# Editing a minibinder against a bacterial HIT domain-containing protein

The target was a bacterial HIT domain-containing protein: MADEKKDQHEELGTIMRTRTAEQYQLMQETVRKGICPFCQPEGWKNPPIREGKYWILKFNDFPYKHHRHHLVLVFRKHGNENDVMPISPEAWAEFGEMFQWTITEFGMRGGGLAMRFGHPDFNASTIRHLHAHIQEPDLTGPAKATFAKDRGPEEEARRVARLASFEDQQGGNVK

The starting minibinder: MELPPTISESLSPEKRLEVLRKLAANKDERNSRNVIAFQVRQAVRLVLAGRGAPFTPEEKEVLKSALSDEELARAVREAR

Computed backbone of the complex, before any changes:
């Protein structure tokens, strides 16, 4: 997993409390070892809210900065790295129902739905296991979703010097 | 599917308290408080439907340690 210093620090803003930051670093180390966190439910910080045939709905364990609500719809299958969009029409129908249920249940006034898919160079995903983010901002600052990151050493050095602002895909595992 | 599973329906009393304590340990994090508030809403909904066990006094103390009085009152109101 690519270690995105600046973007990861911004995404950790809400979870930069000591305990949450330690849990996030452990999650990153697990991914670096090739272990998929979404395939290890015993390690989930937040329990599932709904479990469907194709998707599991849960609150994100590591919510982004400036979010009132941050949930994820986790695809049950880990997936195939070569399958850019493995979601069947039936799975899309369940996704839509669960997404609409989420908006209603949590009284969301607006937000974004973001699914990182395909090759990691194009989606900046830390976890290759396919999942969608349901993001409602809390209006204290920008609620972000990023789909590509610079990988040049110059850009990384500039980010470190400025102190402001890893790593993946259709959530694919080895086949 | 009428009501999603809750801690009250899916866990033994011992495990329910353990999960609530883990969630409450992250109470400074907005998303964790939202999870706790959802569990309160669902527990109230299930009790009103005649299907759930209310939180024990020990569990209520954990909830009070994690949510403000206004957050708790809001969750109860939203469940009705």
């Amino acid at each position: 997993m690519a270690d995105e210093k600046k973007d990861q620090h911004e995404e950790l803003g809400t979870i930069m409390r000591t305990r949450t930051a330690e849990q996030y670093q452990l999650m990153q180390e697990t991914v670096r070892k090739g272990i998929c966190p979404f395939c290890q439910p015993e390690g989930w910080k937040n329990p599932p809210i709904r479990e469907g045939k194709y998707w599991i709905l849960k609150f994100n364990d590591f919510p982004y900065k400036h979010h009132r609500h941050h949930l994820v719809l986790v695809f049950r299958k880990h997936g195939n790295e070569n399958d850019v969009m493995p979601i069947s029409p039936e799975a899309w129908a369940e996704f839509g129902e669960m997404f609409q249920w989420t908006i209603t249940e949590f009284g969301m006034r607006g937000g974004g739905l973001a699914m990182r898919f395909g090759h990691p160079d194009f989606n900046a995903s830390t976890i290759r296991h396919l999942h969608a983010h349901i993001q409602e901002p809390d209006l204290t600052g920008p609620a972000k979703a990023t789909f590509a990151k610079d990988r040049g050493p110059e850009e990384e050095a500039r980010r470190v010097a400025r102190l402001a602002s890893f790593e993946d895909q259709q959530g694919g595992n080895v086949k | 599917m009428e009501l999603p599973p809750t801690i009250s329906e899916s866990l033994s009393p011992e495990k329910r308290l353990e999960v609530l304590r883990k969630l409450a340990a992250n109470k400074d994090e907005r998303n964790s408080r939202n999870v706790i508030a959802f569990q309160v809403r669902q527990a109230v909904r299930l009790v009103l439907a005649g299907r759930g066990a209310p939180f024990t006094p020990e569990e209520k103390e954990v909830l009070k340690s994690a949510l403000s009085d206004e957050e708790l009152a809001r969750a109860v109101r939203e469940a009705r």

Every structure here, and every verdict on whether a swap helped, hurt or preserved binding, was computed rather than measured.

Trial 1. The binder received M1Y, S32Y and R45Y. M1 and S32 had only grazed the target's E97 and K45, respectively, while R45 formed a salt bridge with its E105. Predicted binding strength was far lower than for the starting design. No reliable bound arrangement emerged. Losing the salt bridge may have hurt, but so may either of the other bulky tyrosines.

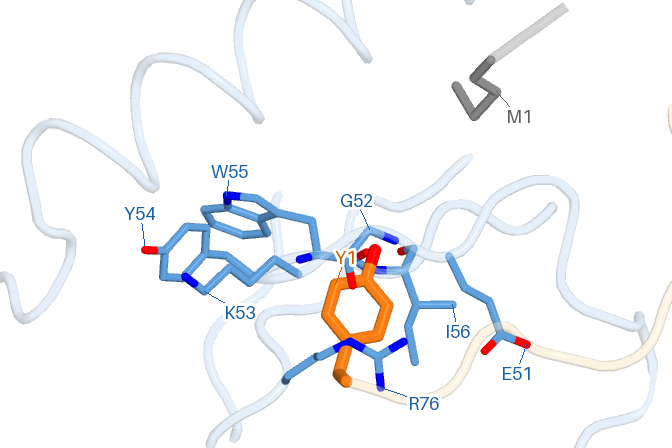
M1Y overlaid on the earlier pose near target E51, I56 and R76, with the old side chain gray, the new one orange and target residues blue. Throughout, dashed lines are the polar contacts of just the one model drawn; some don't hold up in repeat predictions, and the text doesn't count them.

Trial 2. F38D, R41E and R45N changed the binder's second helix, where F38 nestled against target I49, W101, E105 and F106, and both arginines paired with E105. The swaps pushed predicted binding sharply downward. The binder could not be placed with confidence, plausibly because acids now faced both a largely hydrophobic patch and a negative charge.

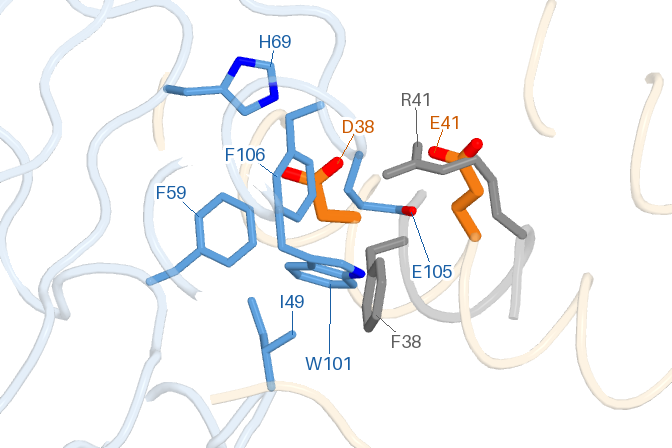
F38D and R41E overlaid on the earlier pose beside target I49, W101, E105 and F106.

Trial 3. Next came D28E and E29S in a binder loop, with V35S in the second helix. D28 had no stable partner, E29 brushed target K45, and V35 rested on target F59. Modelled binding was enhanced, and this variant became the running best. The pose shifted: E28 formed a salt bridge with target R19, S29 skimmed M16 and P63, and S35 stayed against F59. Glutamate's longer reach may have helped, though no swap was tested alone.

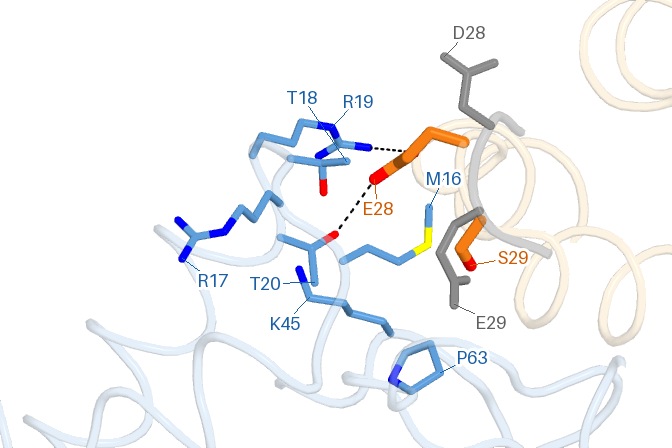
E29S and D28E with target M16, R19, K45 and P63.

Trial 4. This trial combined L3Y, E28N and R74K. Near the binder's N-terminus, L3 lay against target P41, W44, P48, E51 and I56; E28 paired with target R19, and R74 had no lasting contact. The swaps rendered the binder about equally potent in the prediction and were not kept. Y3 retained leucine's contacts and hydrogen-bonded to target R76, but N28 disengaged and K74 sat near the similarly charged target R68. Gains and losses may have cancelled.

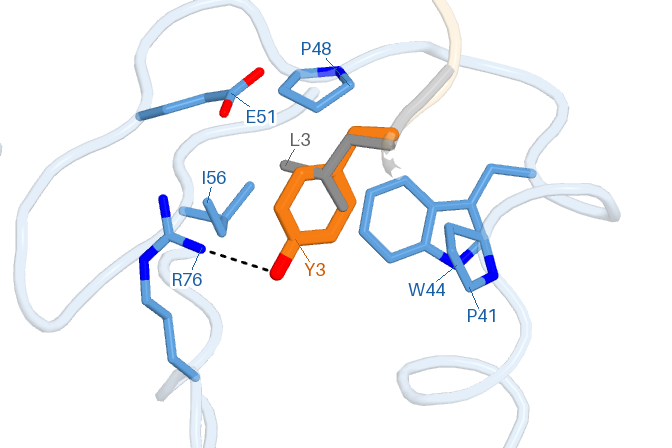
L3Y among target P41, W44, P48, E51, I56 and R76.

Trial 5. S29W replaced a loop serine that lightly touched target M16 and P63. The variant was predicted to leave the binder much less able to bind. With no trustworthy pose, the cause remained uncertain, but tryptophan may have been too large for this loop to accommodate against the target.

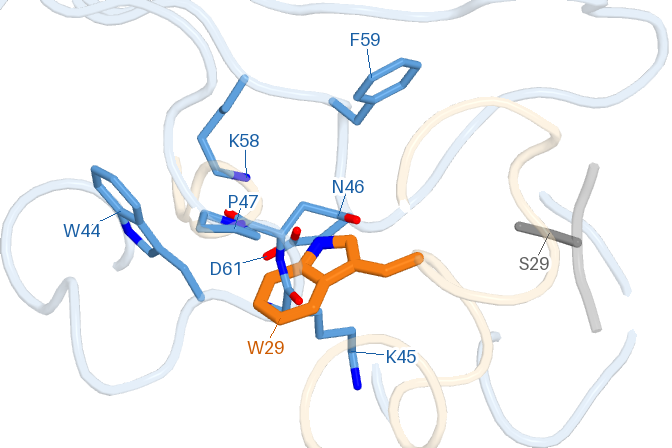
S29W overlaid on the earlier pose near target W44, K45, N46 and F59.

Trial 6. K27A trimmed a loop lysine with no consistent target contact. The computed outcome was a gain, and the swap joined the running best. A27 had no steady partner either. Elsewhere, binder S32 gained a hydrogen bond to target N46 and S35 settled against it, while binder K22 and L23 lost contacts with target W44 and N46. The benefit was probably indirect.

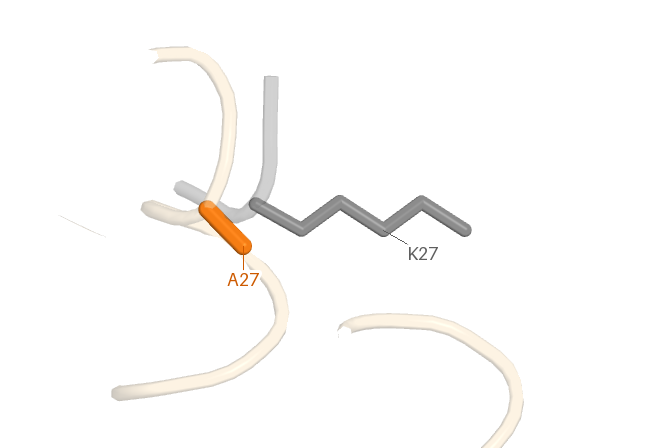
K27A, with no target residue close enough to draw.

Trial 7. S32L, N34H and F38V all fell in the second helix. S32 had hydrogen-bonded to target N46, N34 touched target F59 and H69 and bonded to the R68 backbone, and F38 covered the patch around target W101. Predicted binding strength was far below that of the running best. No dependable pose was found. Lost hydrogen bonds or the missing aromatic ring could each have contributed.

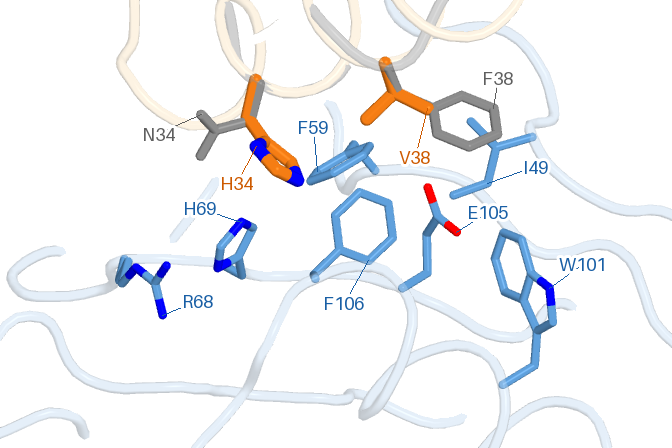
F38V and N34H overlaid on the earlier pose near target F59, R68, H69, W101 and F106.

Trial 8. The swaps were E2P, V19L and E28D. E2 grazed target P41, V19 had no regular partner, and E28 now touched target M16 and formed salt bridges with R19 and K45. Basically, predicted binding went nowhere, and the running best stood. P2 and L19 behaved like their predecessors. D28 kept the K45 bridge and hydrogen-bonded to target T20, perhaps offsetting the loss of R19.

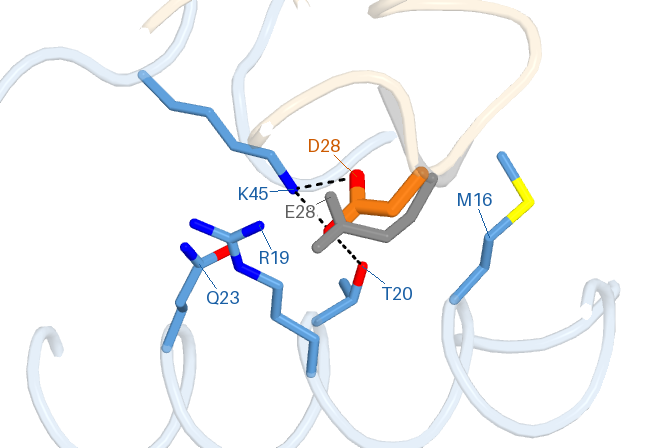
E28D with target M16, R19, T20, Q23 and K45.

Trial 9. E2D shortened an N-terminal acid that only just reached target P41. Modelled binding was preserved, and the swap was left behind. D2 made the same glancing contact, suggesting that side-chain length mattered little here.

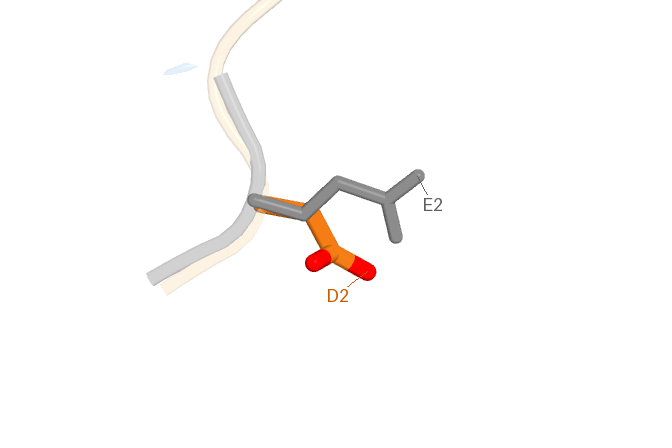
E2D, with no target residue near enough to show.

Trial 10. R74M removed a charge from the binder's fourth helix, where arginine had no persistent target contact. It rendered the binder neither more nor less potent in the prediction and was not adopted. M74 also found no stable partner, consistent with a peripheral position, although binder P4 lost contact with target P47.

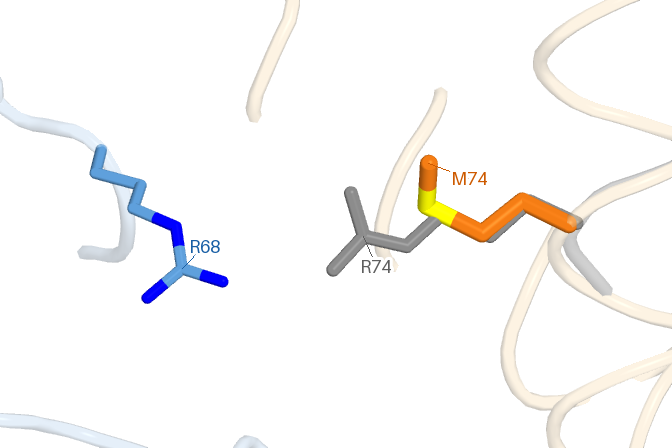
R74M near target R68.

Trial 11. S32D put an acid in place of the second-helix serine that hydrogen-bonded to target N46. The variant was expected to leave the binder better able to bind, and it became the running best. D32 kept that bond and added packing and a salt bridge with target K45, so complementing the lysine's charge probably helped. Binder E28 also rearranged, trading its R19 salt bridge for contact with target T18 and hydrogen bonds to the R19 and T20 backbone.

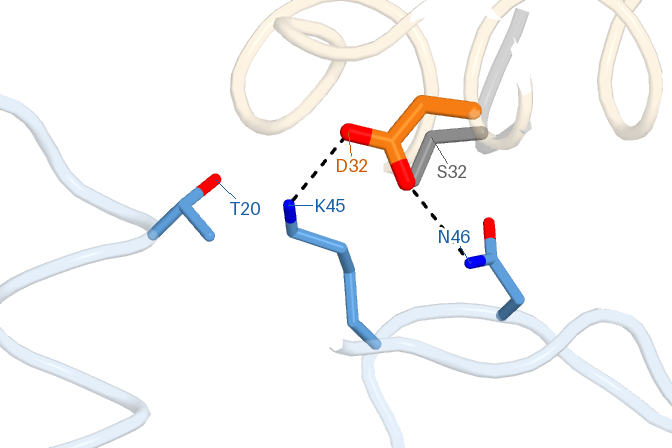
S32D with target T20, K45 and N46.

Trial 12. L3M, P4E and N31D came together. L3 and P4 lay on the target surface around P41, W44 and P48. In the second helix, N31 fitted against target F59, P63 and H70 and hydrogen-bonded to the backbone of N60 and H70. Against the running best, the predicted outcome was a large loss. M3 and E4 both disengaged, and D31 kept the H70 bond but lost the one to N60. Either region could have been responsible.

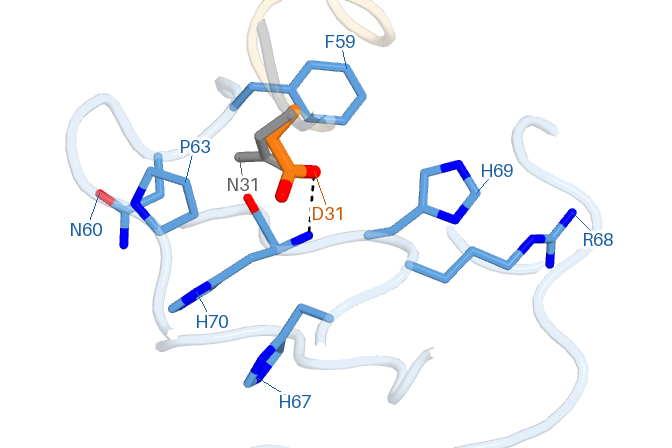
N31D with target F59, N60, P63, H69 and H70.

Trial 13. N31H alone replaced the asparagine linking the backbone of target N60 and H70. Computed binding strength was lower than for the running best. H31 still packed there and bonded to H70, but not to N60. The pose shifted, and binder M1 and L3 came away from target P41. The ring apparently could not reproduce the amide's geometry.

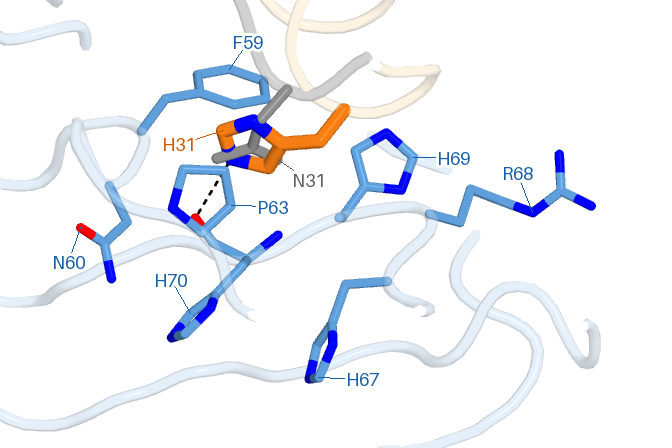
N31H with target F59, N60, P63, H69 and H70.

Trial 14. N31T exchanged the same backbone-binding asparagine for a shorter, branched polar residue. This pushed predicted binding downward. T31 still touched target F59 and P63 but made neither backbone hydrogen bond, probably because its hydroxyl lacked the amide's reach.

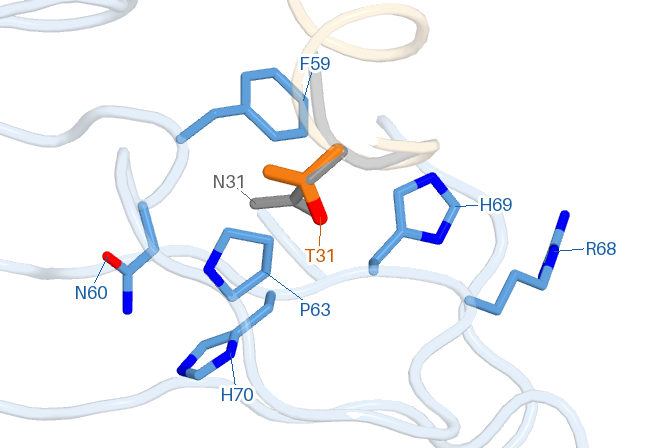
N31T with target F59, N60, P63 and H70.

Trial 15. A25N and N26M in the first helix accompanied N34D in the second. A25 brushed target R19, N26 held target K45 through packing and a backbone hydrogen bond, and N34 engaged target F59, H69 and the R68 backbone. The swaps rendered the modelled binder far less potent. The pose moved, and none of the new residues kept a stable contact. Aspartate's side chain cannot donate a hydrogen bond as asparagine's can, which may have mattered, but its effect was not isolated.

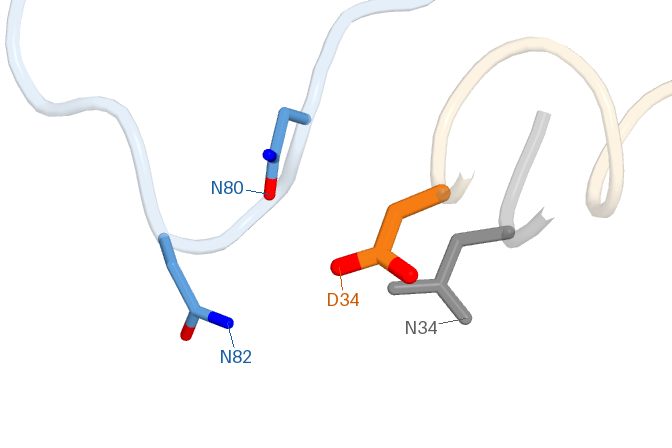
N34D with the old binder overlaid on the new pose, near target N80 and N82.

Trial 16. L23V shortened a first-helix leucine resting on target P47. The variant was predicted to leave the binder less able to bind. V23 still touched P47, so the contacts did not explain the drop.

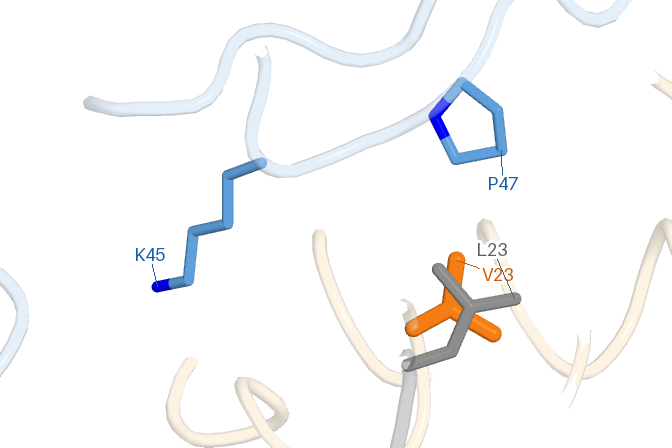
L23V with target K45 and P47.

Trial 17. E28K, N31A and D32G changed a cluster of polar binder residues. E28 had engaged target T18, R19 and T20, N31 the backbone of target N60 and H70, and D32 target K45 and N46. The computed outcome was a heavy loss against the running best. K28 had no steady partner, A31 touched target P63, H67 and H69 without hydrogen bonds, and G32 only skimmed P63. Removing so much polar pairing at once was the likely cause.

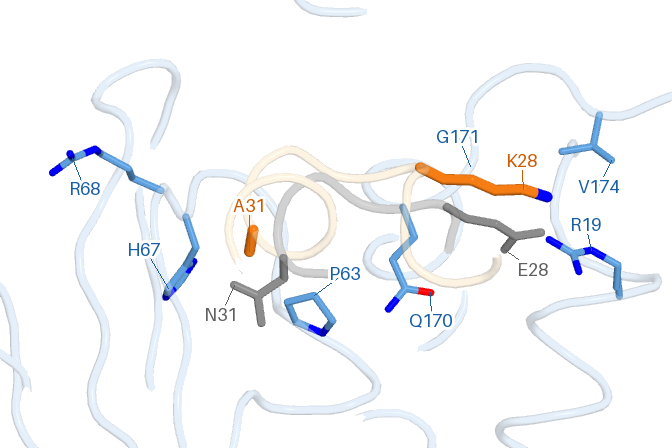
N31A and E28K with target R19, P63, H67 and R68.

Trial 18. N31A by itself removed the amide that bonded to target N60 and H70 beside F59 and P63. Predicted binding strength was far lower than for the running best. A31 touched only P63, and binder L3, L23 and E28 each lost a contact too. Alanine gave up the F59 packing that histidine and threonine had retained, which may explain its steeper fall.

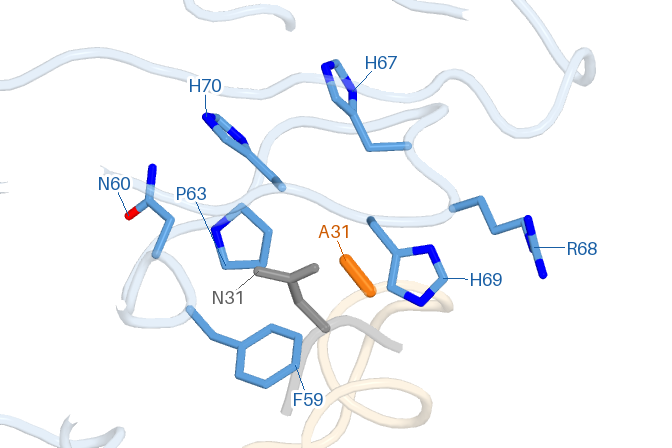
N31A with target F59, N60, P63 and H70.

The best design overall came from trial 11. It carried K27A, D28E, E29S, S32D and V35S, had a confidently modelled interface, and was predicted to bind far better than the start.

Its sequence: MELPPTISESLSPEKRLEVLRKLAANAESRNDRNSIAFQVRQAVRLVLAGRGAPFTPEEKEVLKSALSDEELARAVREAR

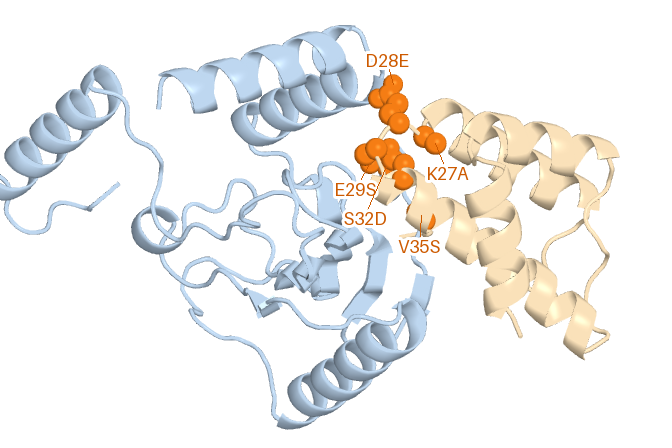
The final complex, with the target pale blue, the binder pale orange and side chains that differ from the start as orange spheres.

For this target, the predictions favored an interface built around the binder's second helix. The clearest preference was asparagine at 31, bonding to the backbone of target N60 and H70; every replacement lost the N60 bond and fared worse. Aspartate at 32 suited target K45 and N46. The best design also kept N34 and S35 against target F59, aromatic F38 on target I49, W101 and F106, and positive R41 and R45 opposite target E105, although these positions were only changed in combinations.

Beyond that helix, the predictions favored leucine over valine at 23, against target P47, and alanine over lysine at 27. Binder L3 and P4 supplied nonpolar packing around target P41 and W44, and E28 reached target R19 and T20, though positions 3 and 28 tolerated some alternatives. Positions 2 and 74 looked permissive. The predictions argued against tryptophan at 29, any tested substitute at 31, and combinations that stripped the second helix of its amides, aromatic ring or positive charges.